# Substitutions in a nanobody directed at 1-deoxy-D-xylulose-5-phosphate synthase

The target is a bacterial 1-deoxy-D-xylulose-5-phosphate synthase, possibly a single domain of it. The site combines strands bearing hydrophobic and aromatic side chains with loops rich in lysine and arginine.

Target sequence: MMKSKIMYIECKKEELVGEARIGRVTFSKSMRSIYYNGKTFKTLKGTGFKSNYFDVDTGEHYWISGCRKDGADRLYGERLPIYIDEDIQEEYWRNIRNLPKMVGTTIINSRK

Starting nanobody (VHH, 112 residues): EVQLVESGGGLVQAGGSLRLSCVASGITLSSLFLAWYRQPPGNERDWVATIAGDDTEYADSVKGRFTVSRDNAKNTLYLQMNSLEPEDTATYYCWDMFYNIWGQGTLVTVSS

Backbone model:
Amino acid sequence: MMKSKIMYIECKKEELVGEARIGRVTFSKSMRSIYYNGKTFKTLKGTGFKSNYFDVDTGEHYWISGCRKDGADRLYGERLPIYIDEDIQEEYWRNIRNLPKMVGTTIINSRK
Amino acid sequence: EVQLVESGGGLVQAGGSLRLSCVASGITLSSLFLAWYRQPPGNERDWVATIAGDDTEYADSVKGRFTVSRDNAKNTLYLQMNSLEPEDTATYYCWDMFYNIWGQGTLVTVSS
């Protein structure tokens, strides 16, 4: 049975800071692969600095985790905003953050 | 409420062994991507070991000395640490990727 879950996805470019998104992912049966937006990610086996997955096509490193209730998902480098995919933003705000007044917001700025 | 609680830390002589426990409440550990991390004094949090389903992975620095396992009946994640070295001194945290939750940590001090 394929599972899906709204998760936090942060690209760790060569600078170790990159674009972060919140979106719906699916998992392989073994949980070793994550699928998102046409991309396939596989586990780094813990060898990445502040990263846990890599894009199999590009080799780019990512941090991928569940979304916290308090919104403190970005572990490092708060210079870039977090983008929330349109198709799941209402579920994110209502069910994960418990902040229904924020529904419609698709960008979380670092200064919040 | 979802909660992770680590225990089993303490002071141990180099060459000794400890078994850390992470007990989960509010979630079932048996289906999740789970990891142990450690934070040495004055340093950032480093990955130690991962268990997902039946797959285990280890940081090179602990491979052959540490074993991660879980007991589904007790909803508990374990880290068996053998042949401890002073460099293993750290606060050890368990982490659940799906919920992006951390325990409060348990301190391990390895004396020479």

All structures are computed models, and the binding outcomes are predicted from them rather than measured. Numbering is sequential along each chain and follows no antibody scheme. Each mutant is made from, and compared with, the running best, initially the starting nanobody.

## 1. F33Q/N100D

F33Q/N100D is predicted to destabilize the complex greatly. In the starting binder, CDR1 Phe33 only grazes target Met31 and Tyr53, while CDR3 Asn100 hydrogen-bonds to target Ser65, lies against Gly66 and makes a backbone hydrogen bond to Arg68. The mutant cannot be placed reliably, and the two effects cannot be separated.

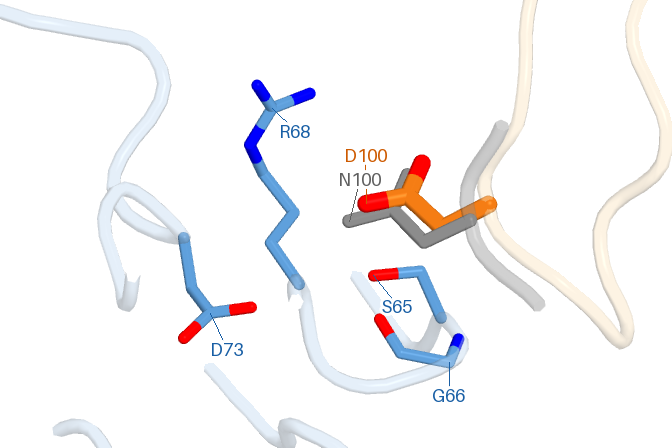
N100D beside target Ser65, Gly66, Arg68 and Asp73, with the old side chain gray, the new one orange and target residues blue. Dashes in these pictures mark polar contacts in a single prediction; the text counts only contacts that most of the models share.

## 2. M97F

M97F is predicted to stabilize the complex and becomes the running best. In CDR3, Met97 contacts target Met7 and Tyr53. Phenylalanine keeps both, along with the backbone hydrogen bond to Gly66, and also reaches Phe27, Ile64 and Ser65. Its broad ring probably fills this hydrophobic patch more completely.

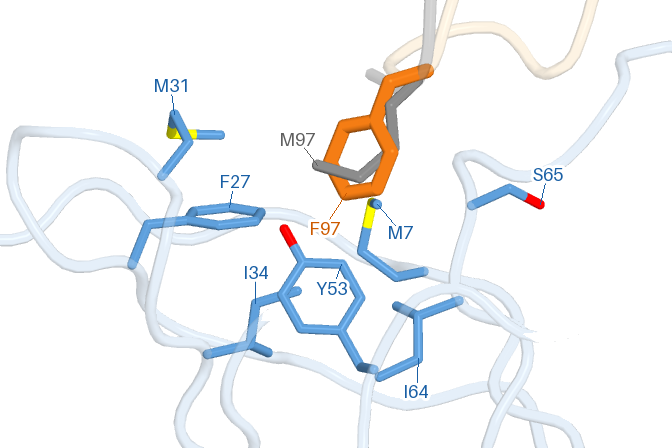
M97F among target Met7, Phe27, Tyr53, Ile64 and Ser65.

## 3. F33M/Y99L/N100Y

F33M/Y99L/N100Y comes out far behind in the prediction. Beforehand, binder Phe33 rests on target Met31, CDR3 Tyr99 skims Cys67 and Arg68, and binder Asn100 bonds to Ser65. Tyrosine may be too bulky at position 100, but three substitutions and an uncertain placement leave the cause open.

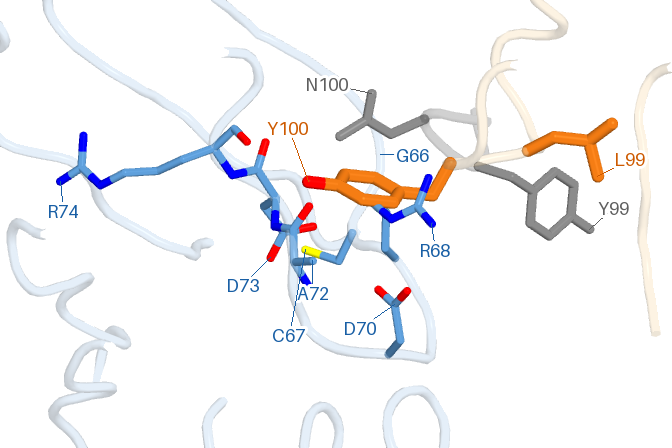
N100Y and Y99L, overlaid on the earlier design's pose, near target Gly66, Cys67, Arg68 and Asp73.

## 4. F97L

F97L is predicted to destabilize the complex. Leucine retains target Met7, Ser65 and the Gly66 backbone bond but loses Phe27, Tyr53 and Ile64. Hydrophobicity alone seems insufficient without the reach of the ring.

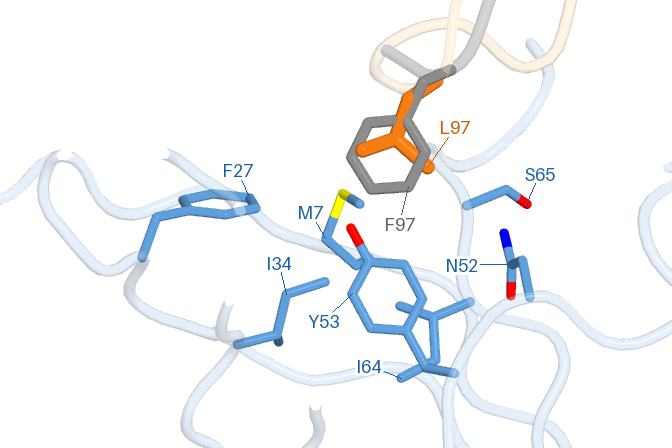
F97L among target Met7, Phe27, Tyr53, Ile64 and Ser65.

## 5. E57K/F98M/N100I

The prediction puts E57K/F98M/N100I far behind. In the running best, CDR2 Glu57 forms salt bridges with target Arg32 and Lys45, and CDR3 Phe98 lies against Lys5 and Met31. The mutant reverses a charge, removes a ring and discards the amide of binder Asn100. Any of these could contribute, and no dependable model of the complex emerges.

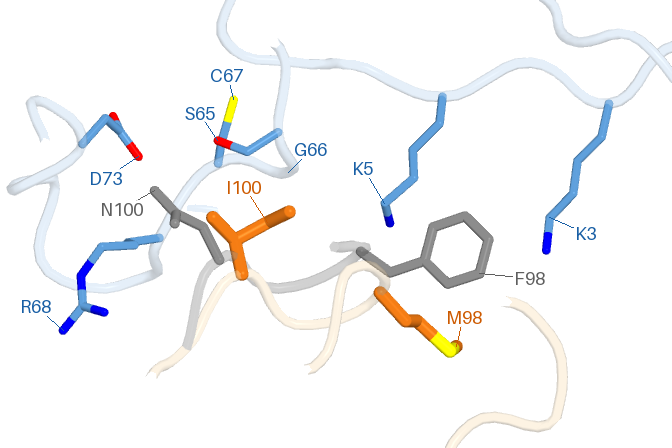
N100I and F98M, overlaid on the earlier design's pose, near target Lys5, Ser65 and Arg68.

## 6. N100S

On its own, N100S is predicted to destabilize the complex severely. Binder Asn100 both contacts and hydrogen-bonds to target Ser65 and Arg68, whereas the serine mutant has no well-defined position on the target. Serine is also polar but may be too short to reproduce the amide's interactions.

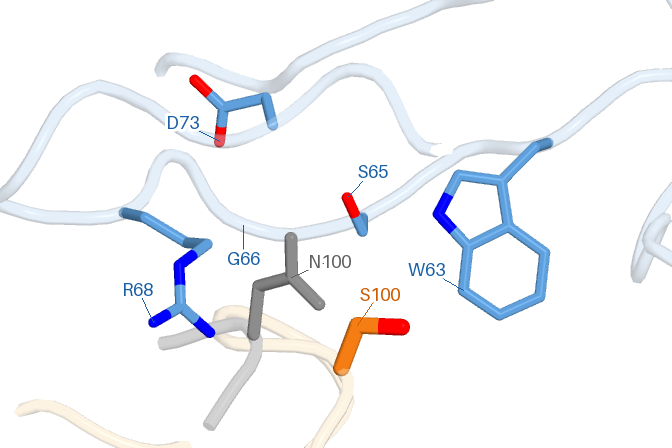
N100S beside target Trp63, Ser65, Gly66 and Arg68.

## 7. F97H/F98Y

F97H/F98Y falls far behind in the prediction. The binder's two phenylalanines cover a largely nonpolar surface that includes target Met7, Phe27 and Met31. Both replacements stay aromatic but add polar atoms that may be costly to bury, although the model is too uncertain to show their contacts.

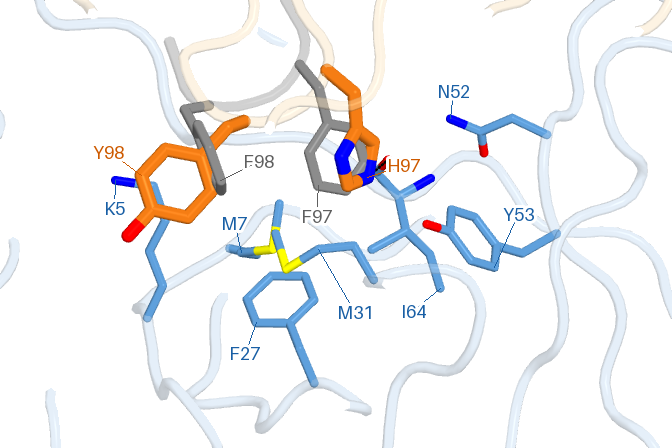
F97H and F98Y near target Lys5, Met7, Phe27, Met31 and Tyr53.

## 8. D55S/F98I

D55S/F98I comes out behind in the prediction. In CDR2, Ser55 gives up the aspartate's salt bridge with target Arg32 and makes only glancing contact. Binder Ile98 keeps target Lys5 but exchanges Met31 for Met2. Either loss could account for the result.

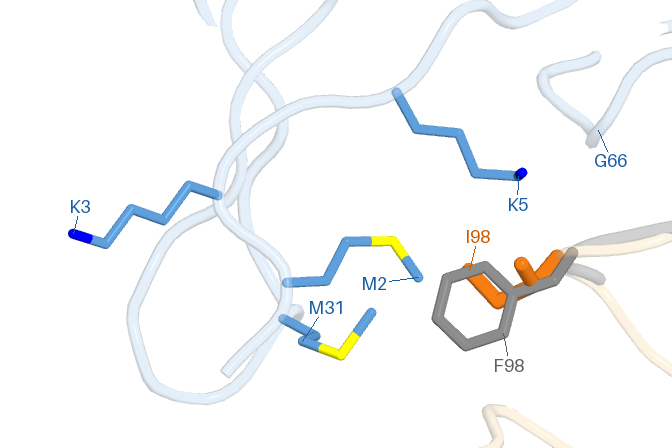
F98I near target Met2, Lys5 and Met31.

## 9. E57K

E57K alone is predicted to destabilize the complex. The salt bridges to target Arg32 and Lys45 disappear, and the lysine brings its positive charge close to Arg32. A new hydrogen bond to target Thr43 apparently does not compensate.

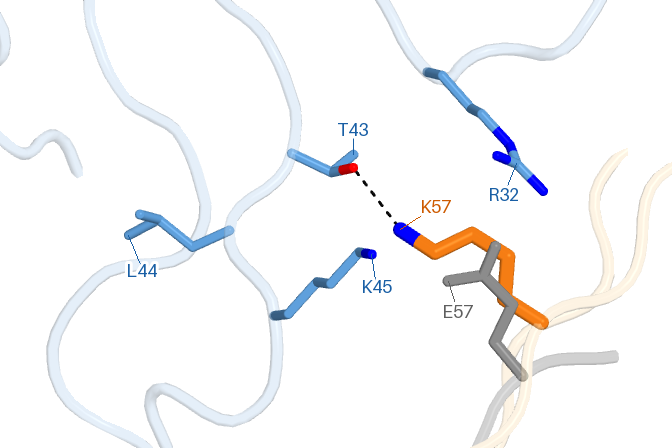
E57K beside target Arg32, Thr43 and Lys45.

## 10. D55Y/N100D

For D55Y/N100D, a large destabilization is predicted. Tyrosine cannot replace the salt bridge from binder Asp55 to target Arg32, and aspartate puts a charge where binder Asn100 meets Ser65. Without a trustworthy placement, neither substitution can be singled out.

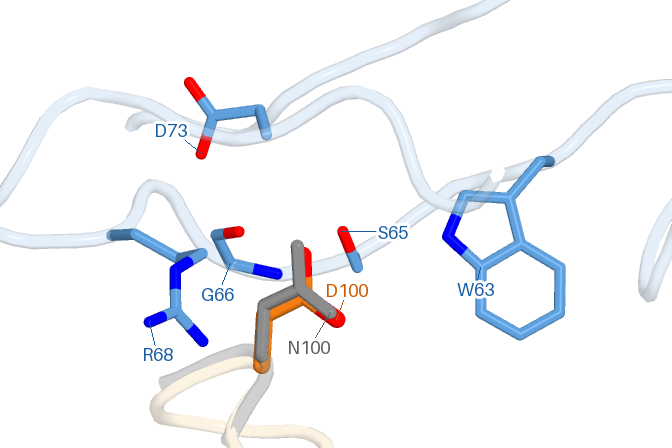
N100D, overlaid on the earlier design's pose, near target Ser65, Arg68 and Asp73.

## 11. G53N/D55V/E57D

G53N/D55V/E57D comes out ahead in the prediction, and all three CDR2 substitutions are carried forward. Binder Asn53 hydrogen-bonds to the backbone of target Lys29, where glycine has no steady contact. Val55 trades the Arg32 salt bridge for packing against target Ser30, and the shorter Asp57 still pairs with Arg32 and Lys45.

Elsewhere, framework Glu44 loses its salt bridge to target Lys50. One well-placed acid may suffice for Arg32, leaving its neighbors free for other contacts, but no single substitution can be credited.

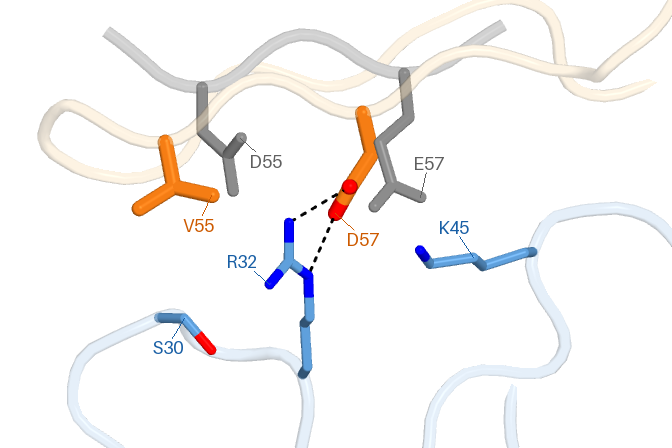
E57D and D55V beside target Ser30, Arg32 and Lys45.

## 12. N100L

N100L is predicted to destabilize the complex greatly, leaving no reliable binding geometry. Leucine resembles asparagine in size but cannot make its side-chain hydrogen bond to target Ser65. Together with N100S, this suggests that both polarity and reach matter.

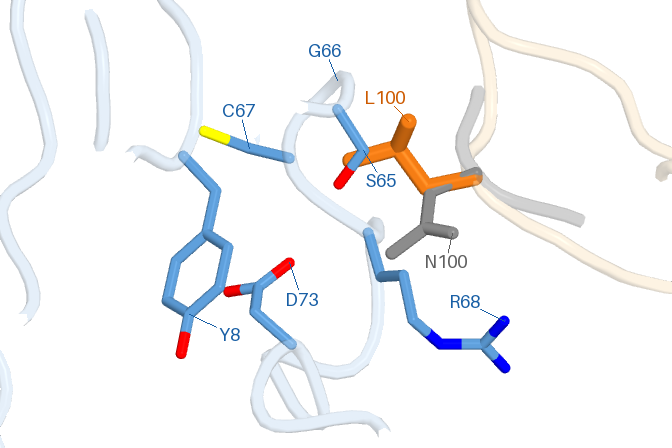
N100L, overlaid on the earlier design's pose, near target Ser65, Gly66 and Arg68.

## 13. F33M/Y99N

F33M/Y99N is predicted to stabilize the complex and becomes the running best. Binder Met33 rests on target Met31 as phenylalanine does, and Asn99, like tyrosine, only brushes the target loop around Cys67. These local contacts do not explain the gain. A subtle repositioning may contribute, since binder Glu44 regains its salt bridge with Lys50 and binder Asn100 its contact with Gly66.

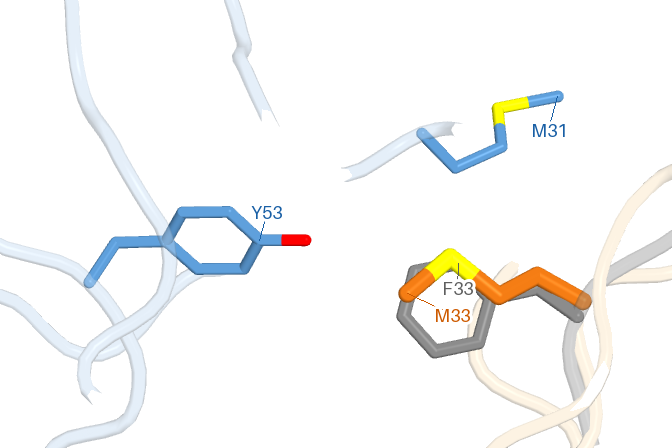
F33M beside target Met31 and Tyr53.

## 14. D57F

With D57F, the design comes out behind in the prediction. The ring still lies against target Arg32, but the salt bridges to Arg32 and Lys45 are gone, as is the bond from binder Asn53 to Lys29. Packing appears to be a poor substitute for negative charge here.

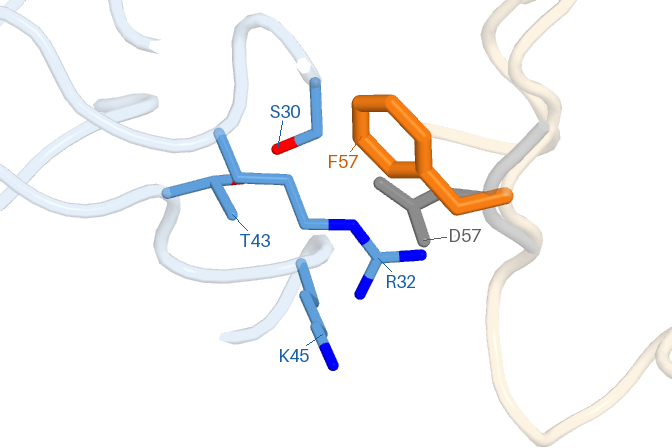
D57F near target Ser30, Arg32, Thr43 and Lys45.

## 15. T56S/N99P/N100E

T56S/N99P/N100E is predicted to destabilize the complex severely. Binder Thr56, in CDR2, and Asn99 make only marginal contacts, unlike Asn100. Proline could distort CDR3, and glutamate adds length and charge beside target Ser65, but the mutant's placement is too doubtful to distinguish these explanations.

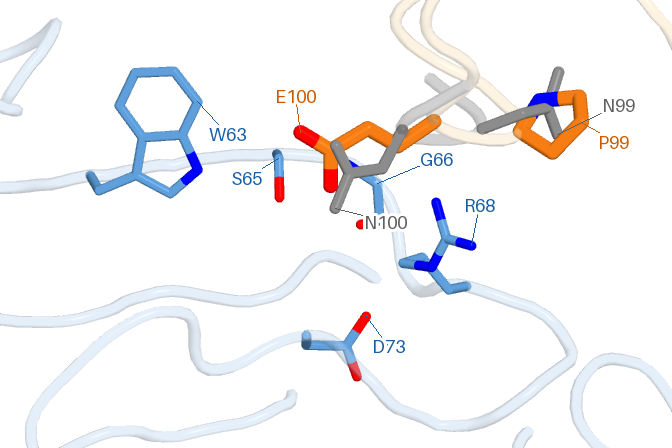
N100E and N99P, overlaid on the earlier design's pose, near target Ser65, Gly66 and Arg68.

## 16. N100D

By itself, N100D comes out far behind in the prediction, with no convincing bound arrangement. Aspartate keeps the shape of asparagine but is charged and lacks its side-chain donor. Losing the hydrogen bond to target Ser65, or repulsion from nearby target Asp73, may be responsible. This substitution could be enough to explain mutants 1 and 10.

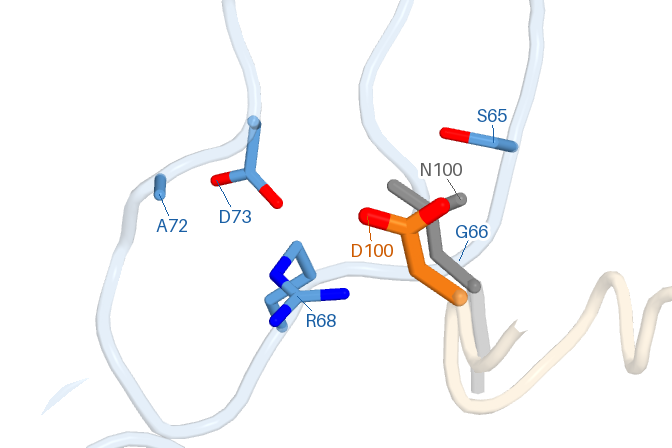
N100D, overlaid on the earlier design's pose, beside target Ser65, Arg68, Ala72 and Asp73.

## 17. F98V/N100T

The prediction places F98V/N100T far behind. In the running best, Phe98 spans target Lys5, Phe27 and Met31, and Asn100 bonds to Ser65. The short, β-branched replacements may not reach these partners, although their contacts cannot be assigned with confidence.

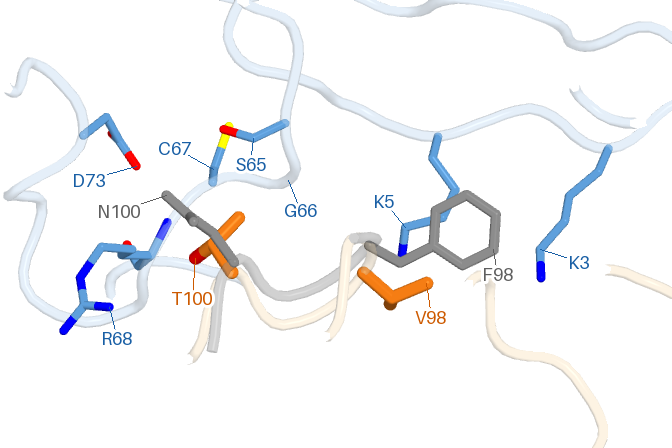
N100T and F98V, overlaid on the earlier design's pose, near target Lys5, Ser65 and Arg68.

## 18. F97Y/F98D

F97Y/F98D is predicted to destabilize the complex greatly. Binder Tyr97 gains a hydrogen bond to the backbone of target Ile64 but loses Phe27, while Asp98 keeps only target Lys5. The bonds from binder Asn100 to Ser65 and binder Asn53 to Lys29 also vanish. One new hydrogen bond seemingly cannot offset these losses and the reduced nonpolar coverage.

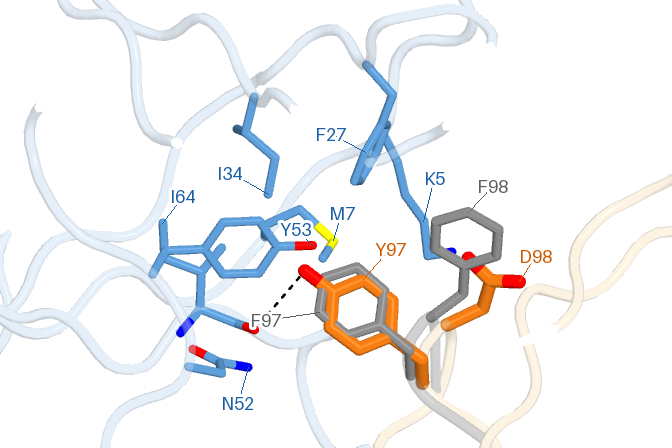
F97Y and F98D among target Lys5, Met7, Phe27, Tyr53 and Ile64.

## 19. D57R/F98L

D57R/F98L comes out far behind in the prediction. Binder Arg57 touches target Arg32 but forms neither salt bridge, and binder Val55 leaves Ser30, although framework Tyr37 gains contact with target Trp63. Binder Leu98 retains Lys5, Phe27 and Met31. Charge reversal is a plausible cause, consistent with E57K, but a cost from leucine cannot be excluded.

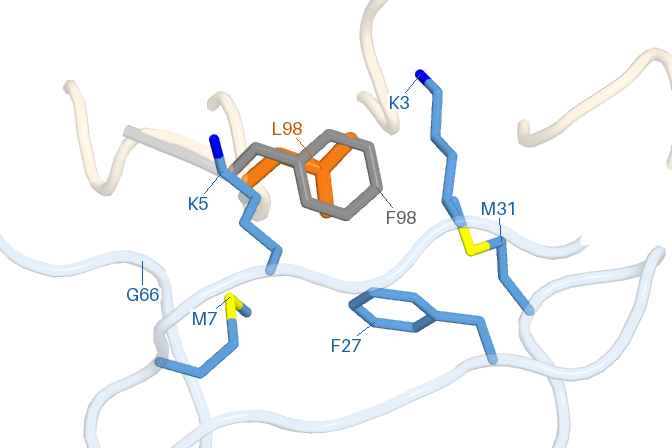
F98L near target Lys5, Phe27 and Met31.

## Final design and preferences of the site

The best design overall is mutant 13, which carries F33M/G53N/D55V/E57D/M97F/Y99N. It comes out far ahead of the starting nanobody in the prediction, with a confidently modeled interface.

Final sequence: EVQLVESGGGLVQAGGSLRLSCVASGITLSSLMLAWYRQPPGNERDWVATIANDVTDYADSVKGRFTVSRDNAKNTLYLQMNSLEPEDTATYYCWDFFNNIWGQGTLVTVSS

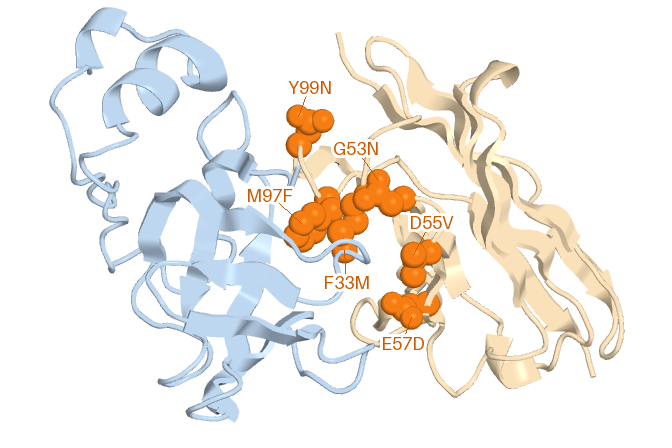
The final complex, with the target pale blue, the binder pale orange and side chains that differ from the start as orange spheres.

The predictions favor a CDR3 that combines a specific polar contact with nonpolar rings. Binder position 100 calls for asparagine against target Ser65 and Arg68: serine, leucine and aspartate each fall far behind alone, as does every combination that replaces it. At position 97, phenylalanine is preferred to methionine or leucine over target Met7, Phe27, Tyr53 and Ile64. Phenylalanine also appears suited to position 98, although it is never varied alone.

Around this core, the predictions favor an acid at binder position 57, facing target Arg32 and Lys45. Binder Asn53, Val55 and Asp57 are supported as a group, and Met33 and Asn99 as a pair. Further modeled contacts, untested by substitution, join binder Trp95 to target Trp63, Trp47 to Lys45, Glu44 to Lys50 and Glu1 to Lys69. The changes to avoid, on these predictions, are replacing Asn100, removing or reversing the charge at position 57, and making the pair at 97 and 98 more polar.